User: My target is a bacterial VRR-NUC domain-containing protein, and I have a 66-residue minibinder for it.

Target: MSEKEWMAQVLQLADLLGWLCYHTHDSRRSREGFPDLVLAKAGRRTIFAELKTETGATTPAQDRWIATLRAAGDRVFVWRPADLLEVAQTLRE

Starting binder: SVQSVFLTILRSFKKFVRENGIKNKSEIRRLADVLTPEVEEELSKAGLSDYIPLFKELLDIVVDSM

Here is the predicted structure of the unmutated complex.
């Protein structure tokens, strides 16, 4: 499954469960390594998510963003297609 | 993909419930119980029985959110 197809599934699932999503349309204009998605819902903690193919690796820039956001107290995930149920469980909470 | 089909089915289910003004959780759950064997049958026919638990878990999560 391509990262593009996986993004579409995550956006559909998030919408189905009542979350607002922001995603970058052109990564060349974004700060290097910033997570692909920001998900928000009233009364819930904001989620940052990096999307990968099943075998895709995070880059050093992505790792720095993930670690920094987590240290700041944010929820940050790396989601792969095999995680679909876990994504849904996270978004249910 | 199979997962995309599941998300389409779940979106249609939620739309059906909303359009018919159904708000009682017990009734929503009963409707989900009617849907489940239909989807199980289709998955079995397609040789995709291993996907049945995934569909049922996703449906449960969606019903809980409604």
């Amino acid at each position: 499954m391509s990262e593009k197809e996986w993004m579409a599934q995550v956006l559909q699932l998030a919408d189905l469960l009542g979350w607002l999503c922001y995603h970058t349309h052109d990564s060349r204009r974004s700060r290097e390594g910033f997570p692909d998605l920001v998900l928000a819902k009233a009364g819930r903690r904001t989620i940052f998510a990096e999307l990968k193919t099943e075998t895709g690796a995070t880059t050093p820039a992505q790792d720095r963003w993930i670690a920094t956001l987590r240290a700041a107290g944010d929820r940050v995930f790396v989601w792969r297609p095999a995680d679909l149920l876990e994504v849904a469980q996270t978004l249910r909470e | 993909s199979v997962q995309s089909v599941f998300l389409t089915i779940l979106r249609s289910f939620k739309k059906f419930v909303r359009e018919n003004g159904i708000k009682n959780k017990s009734e929503i759950r009963r409707l989900a119980d009617v849907l489940t064997p239909e989807v199980e049958e289709e998955l079995s026919k397609a040789g995709l029985s291993d996907y049945i638990p995934l569909f049922k878990e996703l449906l449960d999560i969606v019903v809980d959110s409604m």

What is the site like?

Expert: It is largely helical, with the target's leucines L13, L16, L17, L84 and L85 bordered by polar Q9, Q12, Q89 and R92. The binder meets it with helices 1 and 3. All structures and binding outcomes here are computer predictions, not measurements.

User: What happens if the binder gets S1N, L7A, L10Q and D64E?

Expert: Predicted binding is much weaker, and the mutant has no reliable placement. In the starting design, binder L7 rests against target Q9 and L13, and L10 against target L16. Shrinking one and making the other polar plausibly strips hydrophobic cover, though S1's hydrogen bond to target Q9 and D64's salt bridge to target R92 may also suffer.

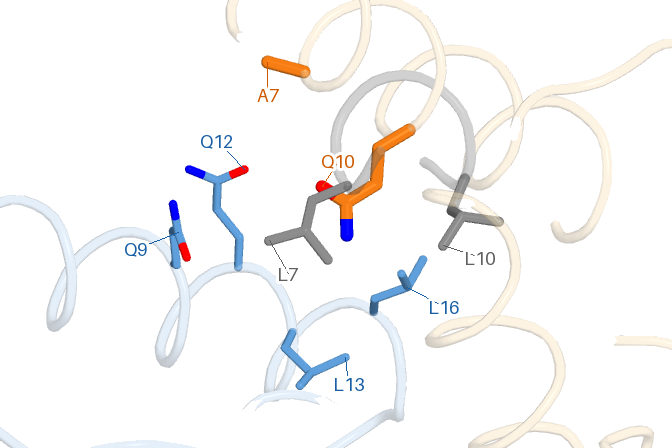
L7A and L10Q overlaid on the earlier pose near target Q9, L13 and L16, with old side chains gray, new ones orange and target residues blue. Only one of the repeated predictions is pictured each time, with dashes for its possible hydrogen bonds; the description keeps to bonds found in a majority of the models.

User: And S4Y, R11H and L58M?

Expert: These are predicted to destabilize the complex greatly. Binder position 4 trades its hydrogen bond to target Q9 for contact with Q12. H11 bonds to the backbone of target Q12 and touches D15 and L16, while M58 leans on target L84. The lost Q9 bond may outweigh those gains.

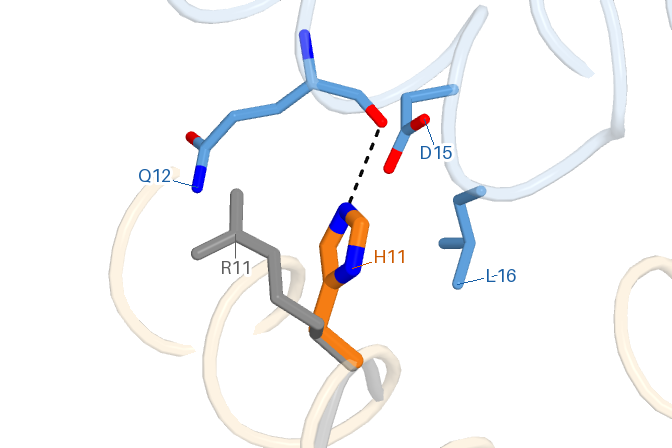
R11H beside target Q12, D15 and L16.

User: What about S4T, E57Q and S65D?

Expert: Predicted binding is stronger, so this mutant becomes the baseline. T4 keeps the bond to target Q9, and Q57 still touches target L85. Where S65 only grazed target L16 and L17, D65 lies against L17 and forms a salt bridge with target K41. That charge pair is the likeliest contributor, although the mutations come together.

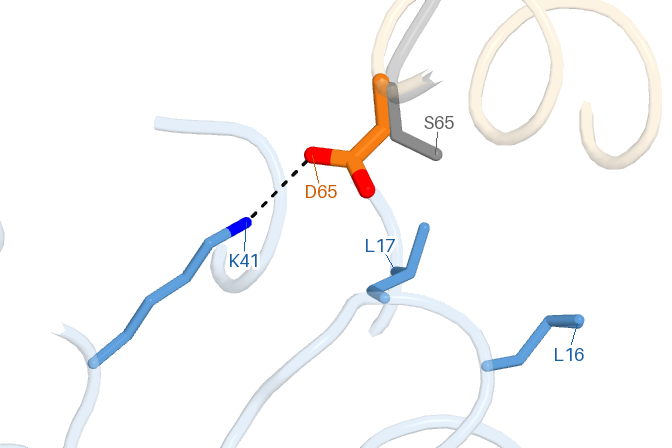
S65D with target L16, L17 and K41.

User: Suppose that baseline takes L58M, D60E and D64M.

Expert: Predicted binding is far weaker. Binder D60 and D64 each formed a salt bridge with target R92; E60 has no lasting contact, and uncharged M64 merely brushes it. M58 settles against target L84, apparently without compensating. Even the longer acid loses its bridge here, suggesting that geometry matters alongside charge.

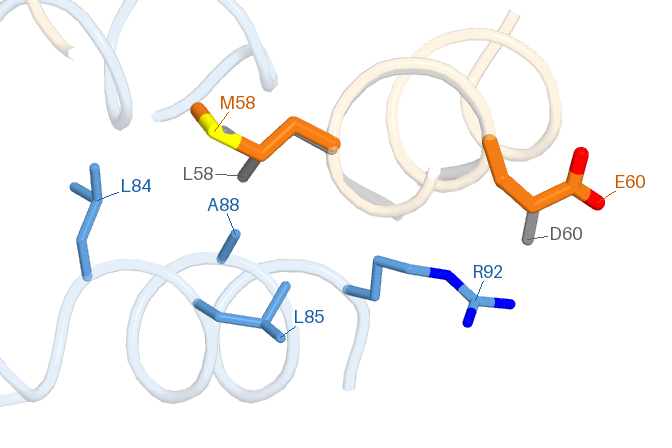
L58M and D60E near target L84, L85, A88 and R92.

User: How do Q3S, Q57V and I61Q fare?

Expert: They are predicted to destabilize the complex severely, leaving no dependable pose. In the baseline, Q3 touches target L84, Q57 touches L85, and I61 nestles among target L17, A88, Q89 and R92. A polar amide probably suits that partly hydrophobic niche poorly.

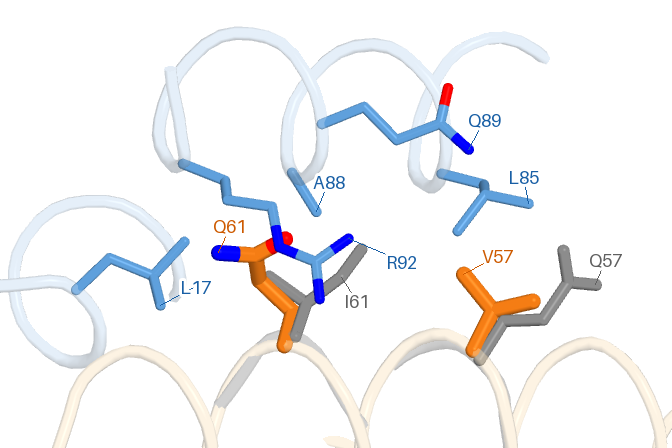
I61Q and Q57V superimposed on the earlier pose, near target L17, L85, A88 and R92.

User: And S1N, L7V and L54M?

Expert: Predicted binding is much weaker. N1 retains the bond to target Q9, but V7 only skims target Q12 and L13, where leucine sat against Q9 and L13. M54 loses a faint touch on target L85. Binder L10 also leaves target L16, though R11 reaches it and L58 meets L85. Valine may be too short.

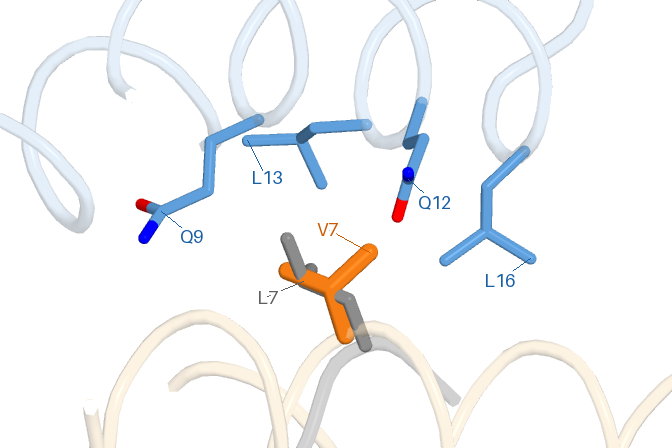
L7V among target Q9, Q12, L13 and L16.

User: What do K14R, L54M, L58F and D65N do?

Expert: Together they are predicted to destabilize the complex sharply. R14 shifts its backbone hydrogen bond from target L16 to D15, adding a salt bridge there. F58 covers target L84, L85 and A88, while M54 makes no lasting contact. N65 hydrogen-bonds to target K41 and the L17 backbone but lacks aspartate's charge. Losing that salt bridge, and binder L10's contact with L16, may outweigh the additions.

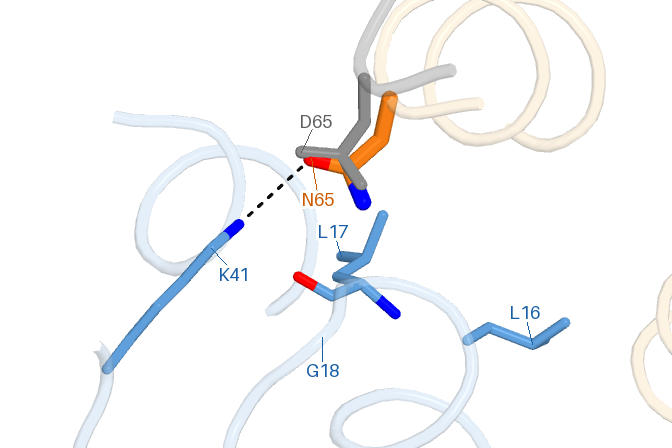
D65N beside target L16, L17, G18 and K41.

User: What about S1K, R11N and L58N?

Expert: Predicted binding is far weaker, with no trustworthy pose. In this baseline, S1 bonds to target Q9, R11 pairs with target D15, and L58 sits lightly by target L84, L85 and A88. Removing a charge pair and putting an amide beside leucines could both hurt.

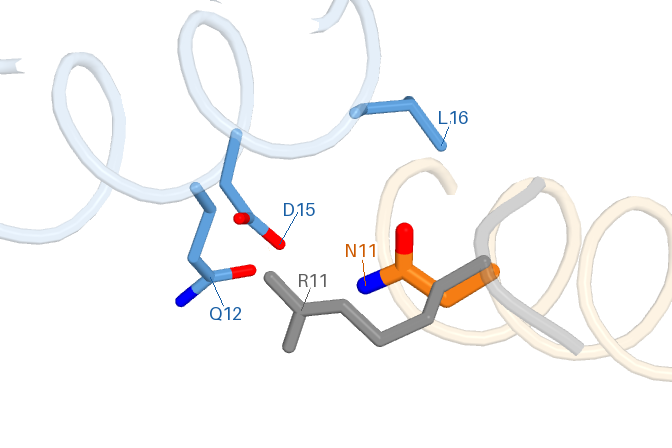
R11N laid over the earlier pose, with target Q12, D15 and L16.

User: And T8N, L10F, K25M and V34E?

Expert: This set is predicted to stabilize the complex and is carried forward as the baseline. N8 hydrogen-bonds to target Q12, where threonine had no stable partner, and F10 keeps the contact with target L16 using a larger ring. Binder L7 gains L16 as K14 and V62 stop resting against it, and L58 gains target L85. M25 and E34, on helix 2, have no lasting target contact. The new bond and rearranged packing may both help, but neither is isolated.

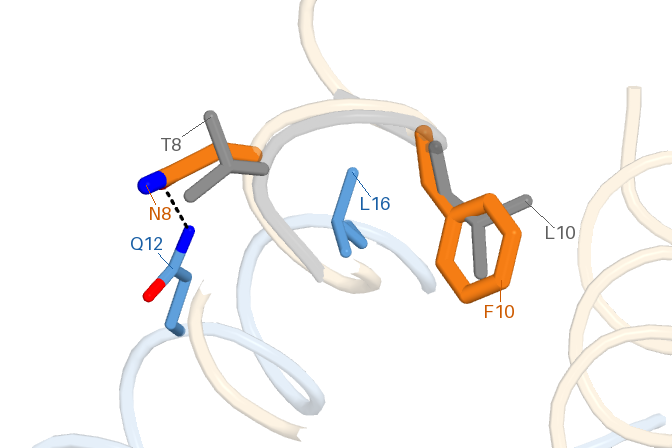
L10F and T8N with target Q12 and L16.

User: What if I add Q3I, T4L, D60W and I61R?

Expert: Predicted binding is drastically weaker, and the binder's position is uncertain. Leucine cannot supply T4's side-chain bond to target Q9, nor tryptophan D60's salt bridge. R61 would bring positive charge beside target R92, and Q3's contact with L84 may change too.

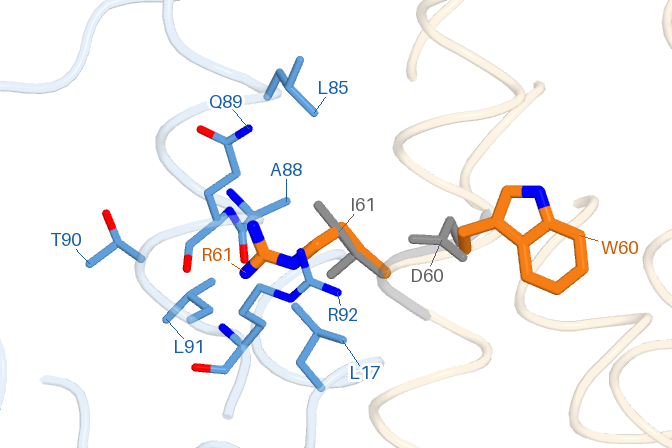
I61R and D60W overlaid on the earlier pose, near target L17, A88, Q89 and R92.

User: How about T4S, E19S, N20Q and L48Y?

Expert: Predicted binding is essentially unchanged, and the baseline stays. Serine's hydroxyl bonds to target Q9 as threonine's does. The other positions have no persistent target contact before or after.

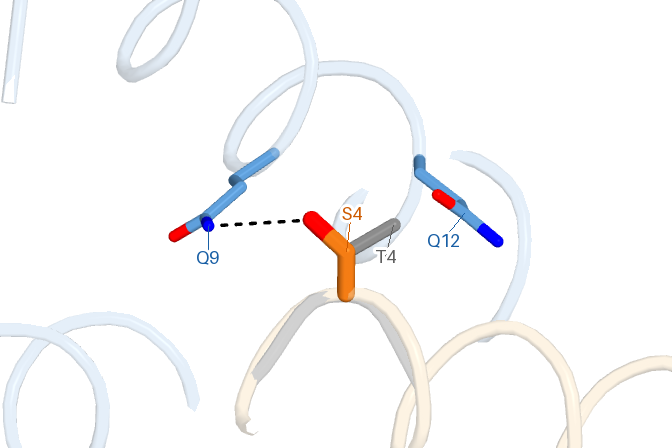
T4S beside target Q9 and Q12.

User: And V5A, R11Q and L59I?

Expert: They are predicted to destabilize the complex heavily, and no reliable pose emerges. The contacts don't explain this: R11 now only grazes target Q12 and L16, and V5 and L59 have no lasting target partners. The binder's own packing might be disturbed.

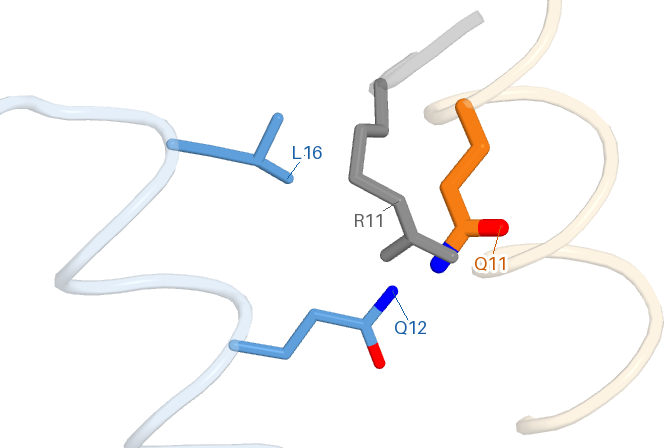
R11Q superimposed on the earlier pose, near target Q12 and L16.

User: What comes of L7Y, R11F, K14R and I61S?

Expert: Predicted binding is much weaker, without a credible placement. Baseline L7 fits among target Q9, Q12, L13 and L16, where tyrosine may be too bulky, and serine would leave I61's niche underfilled. K14's bond to the target L16 backbone and R11's light contacts are also at stake.

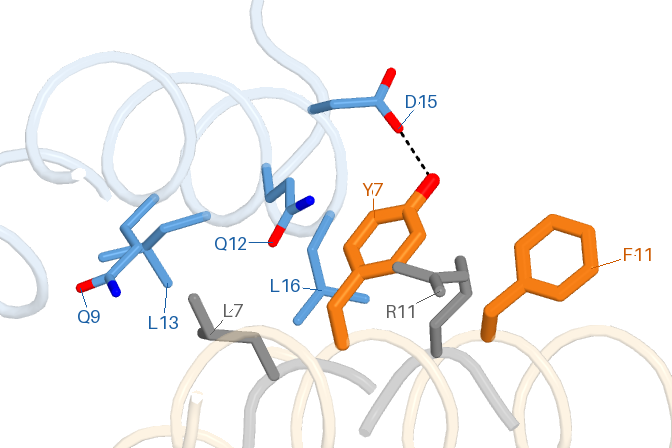
L7Y and R11F among target Q9, Q12, L13, D15 and L16.

User: And L58M, I61P and D65G?

Expert: These are predicted to destabilize the complex greatly, leaving the pose unresolved. Glycine cannot pair with target K41, and L58's contact with target L85 may shift. Proline replaces the well-surrounded I61 and, like glycine, could disrupt helix 3.

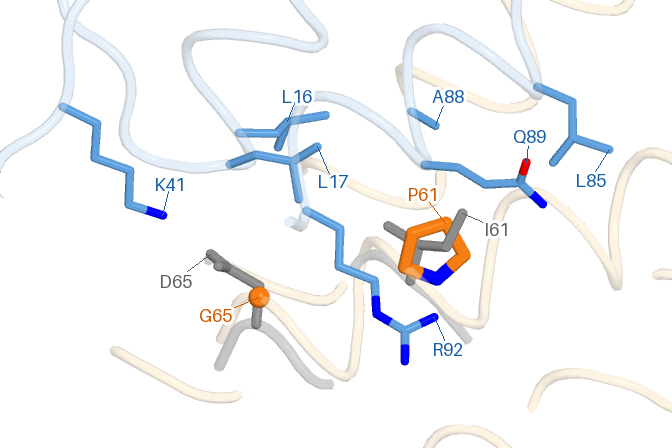
I61P and D65G near target L17, K41, A88 and R92.

User: What about S1N, T4K and I61D?

Expert: Predicted binding is far weaker, with no dependable pose. The hydroxyls that bond to target Q9 are gone. Although target R92 is nearby, aspartate at 61 would also face L17 and A88, probably a poor setting for a charge.

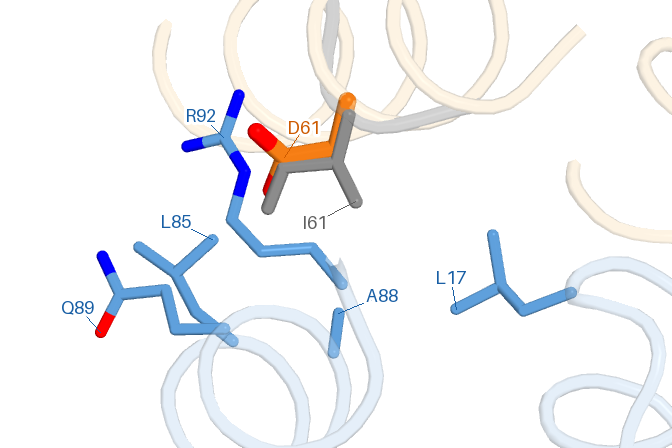
I61D laid over the earlier pose, among target L17, A88, Q89 and R92.

User: And R11Q, K15S, K23R and S49G?

Expert: Predicted binding holds about level, so the baseline stays. Q11 hydrogen-bonds to target Q12, which arginine only brushed, and the rest form no lasting target contacts. R11Q looks tolerable here, casting suspicion on V5A or L59I in the earlier mutant containing it.

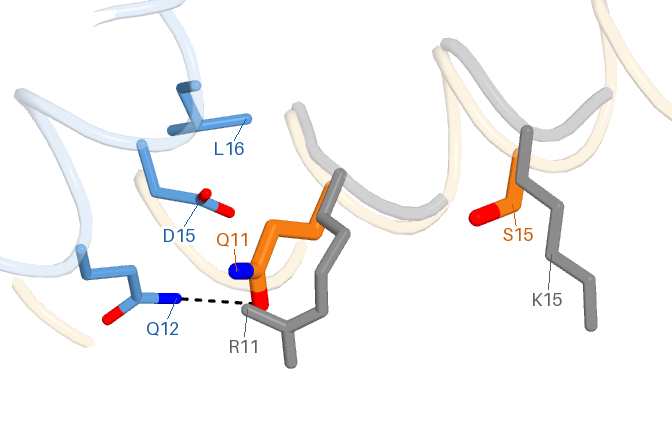
R11Q and K15S near target Q12, D15 and L16.

User: Which design is best overall, and what does this target want?

Expert: The best carries S4T, T8N, L10F, K25M, V34E, E57Q and S65D, and its predicted binding is stronger than the start's, with a confidently modelled interface.

Final binder: SVQTVFLNIFRSFKKFVRENGIKNMSEIRRLADELTPEVEEELSKAGLSDYIPLFKQLLDIVVDDM

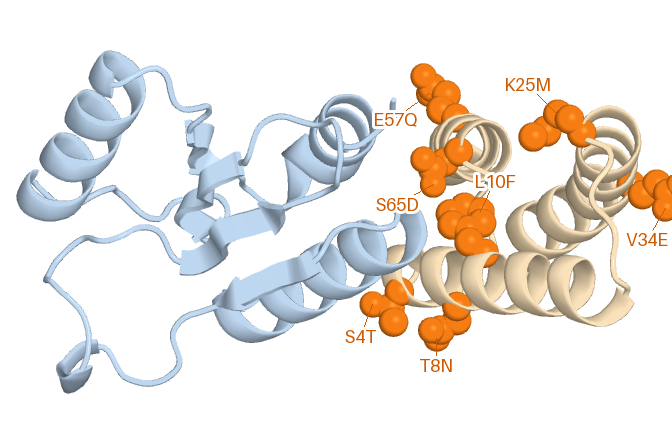
The final complex, with the target pale blue, the binder pale orange and side chains that differ from the start as orange spheres.

The predictions favor a hydrophobic core: binder L7 against target L13 and L16, F10 against L16, L58 against L85, and I61 between L17 and A88. Around it they favor small hydroxyls at binder positions 1 and 4 for target Q9, asparagine at 8 for Q12, lysine at 14 for the L16 backbone, aspartates at 60 and 64 for R92, and another at 65 for K41.

They disfavor resizing L7, putting polar residues or proline at 61, and removing those acidic charges. Every mutant altering position 7, 58 or 61 has much weaker predicted binding, though always with other mutations present, so each position's share remains an inference.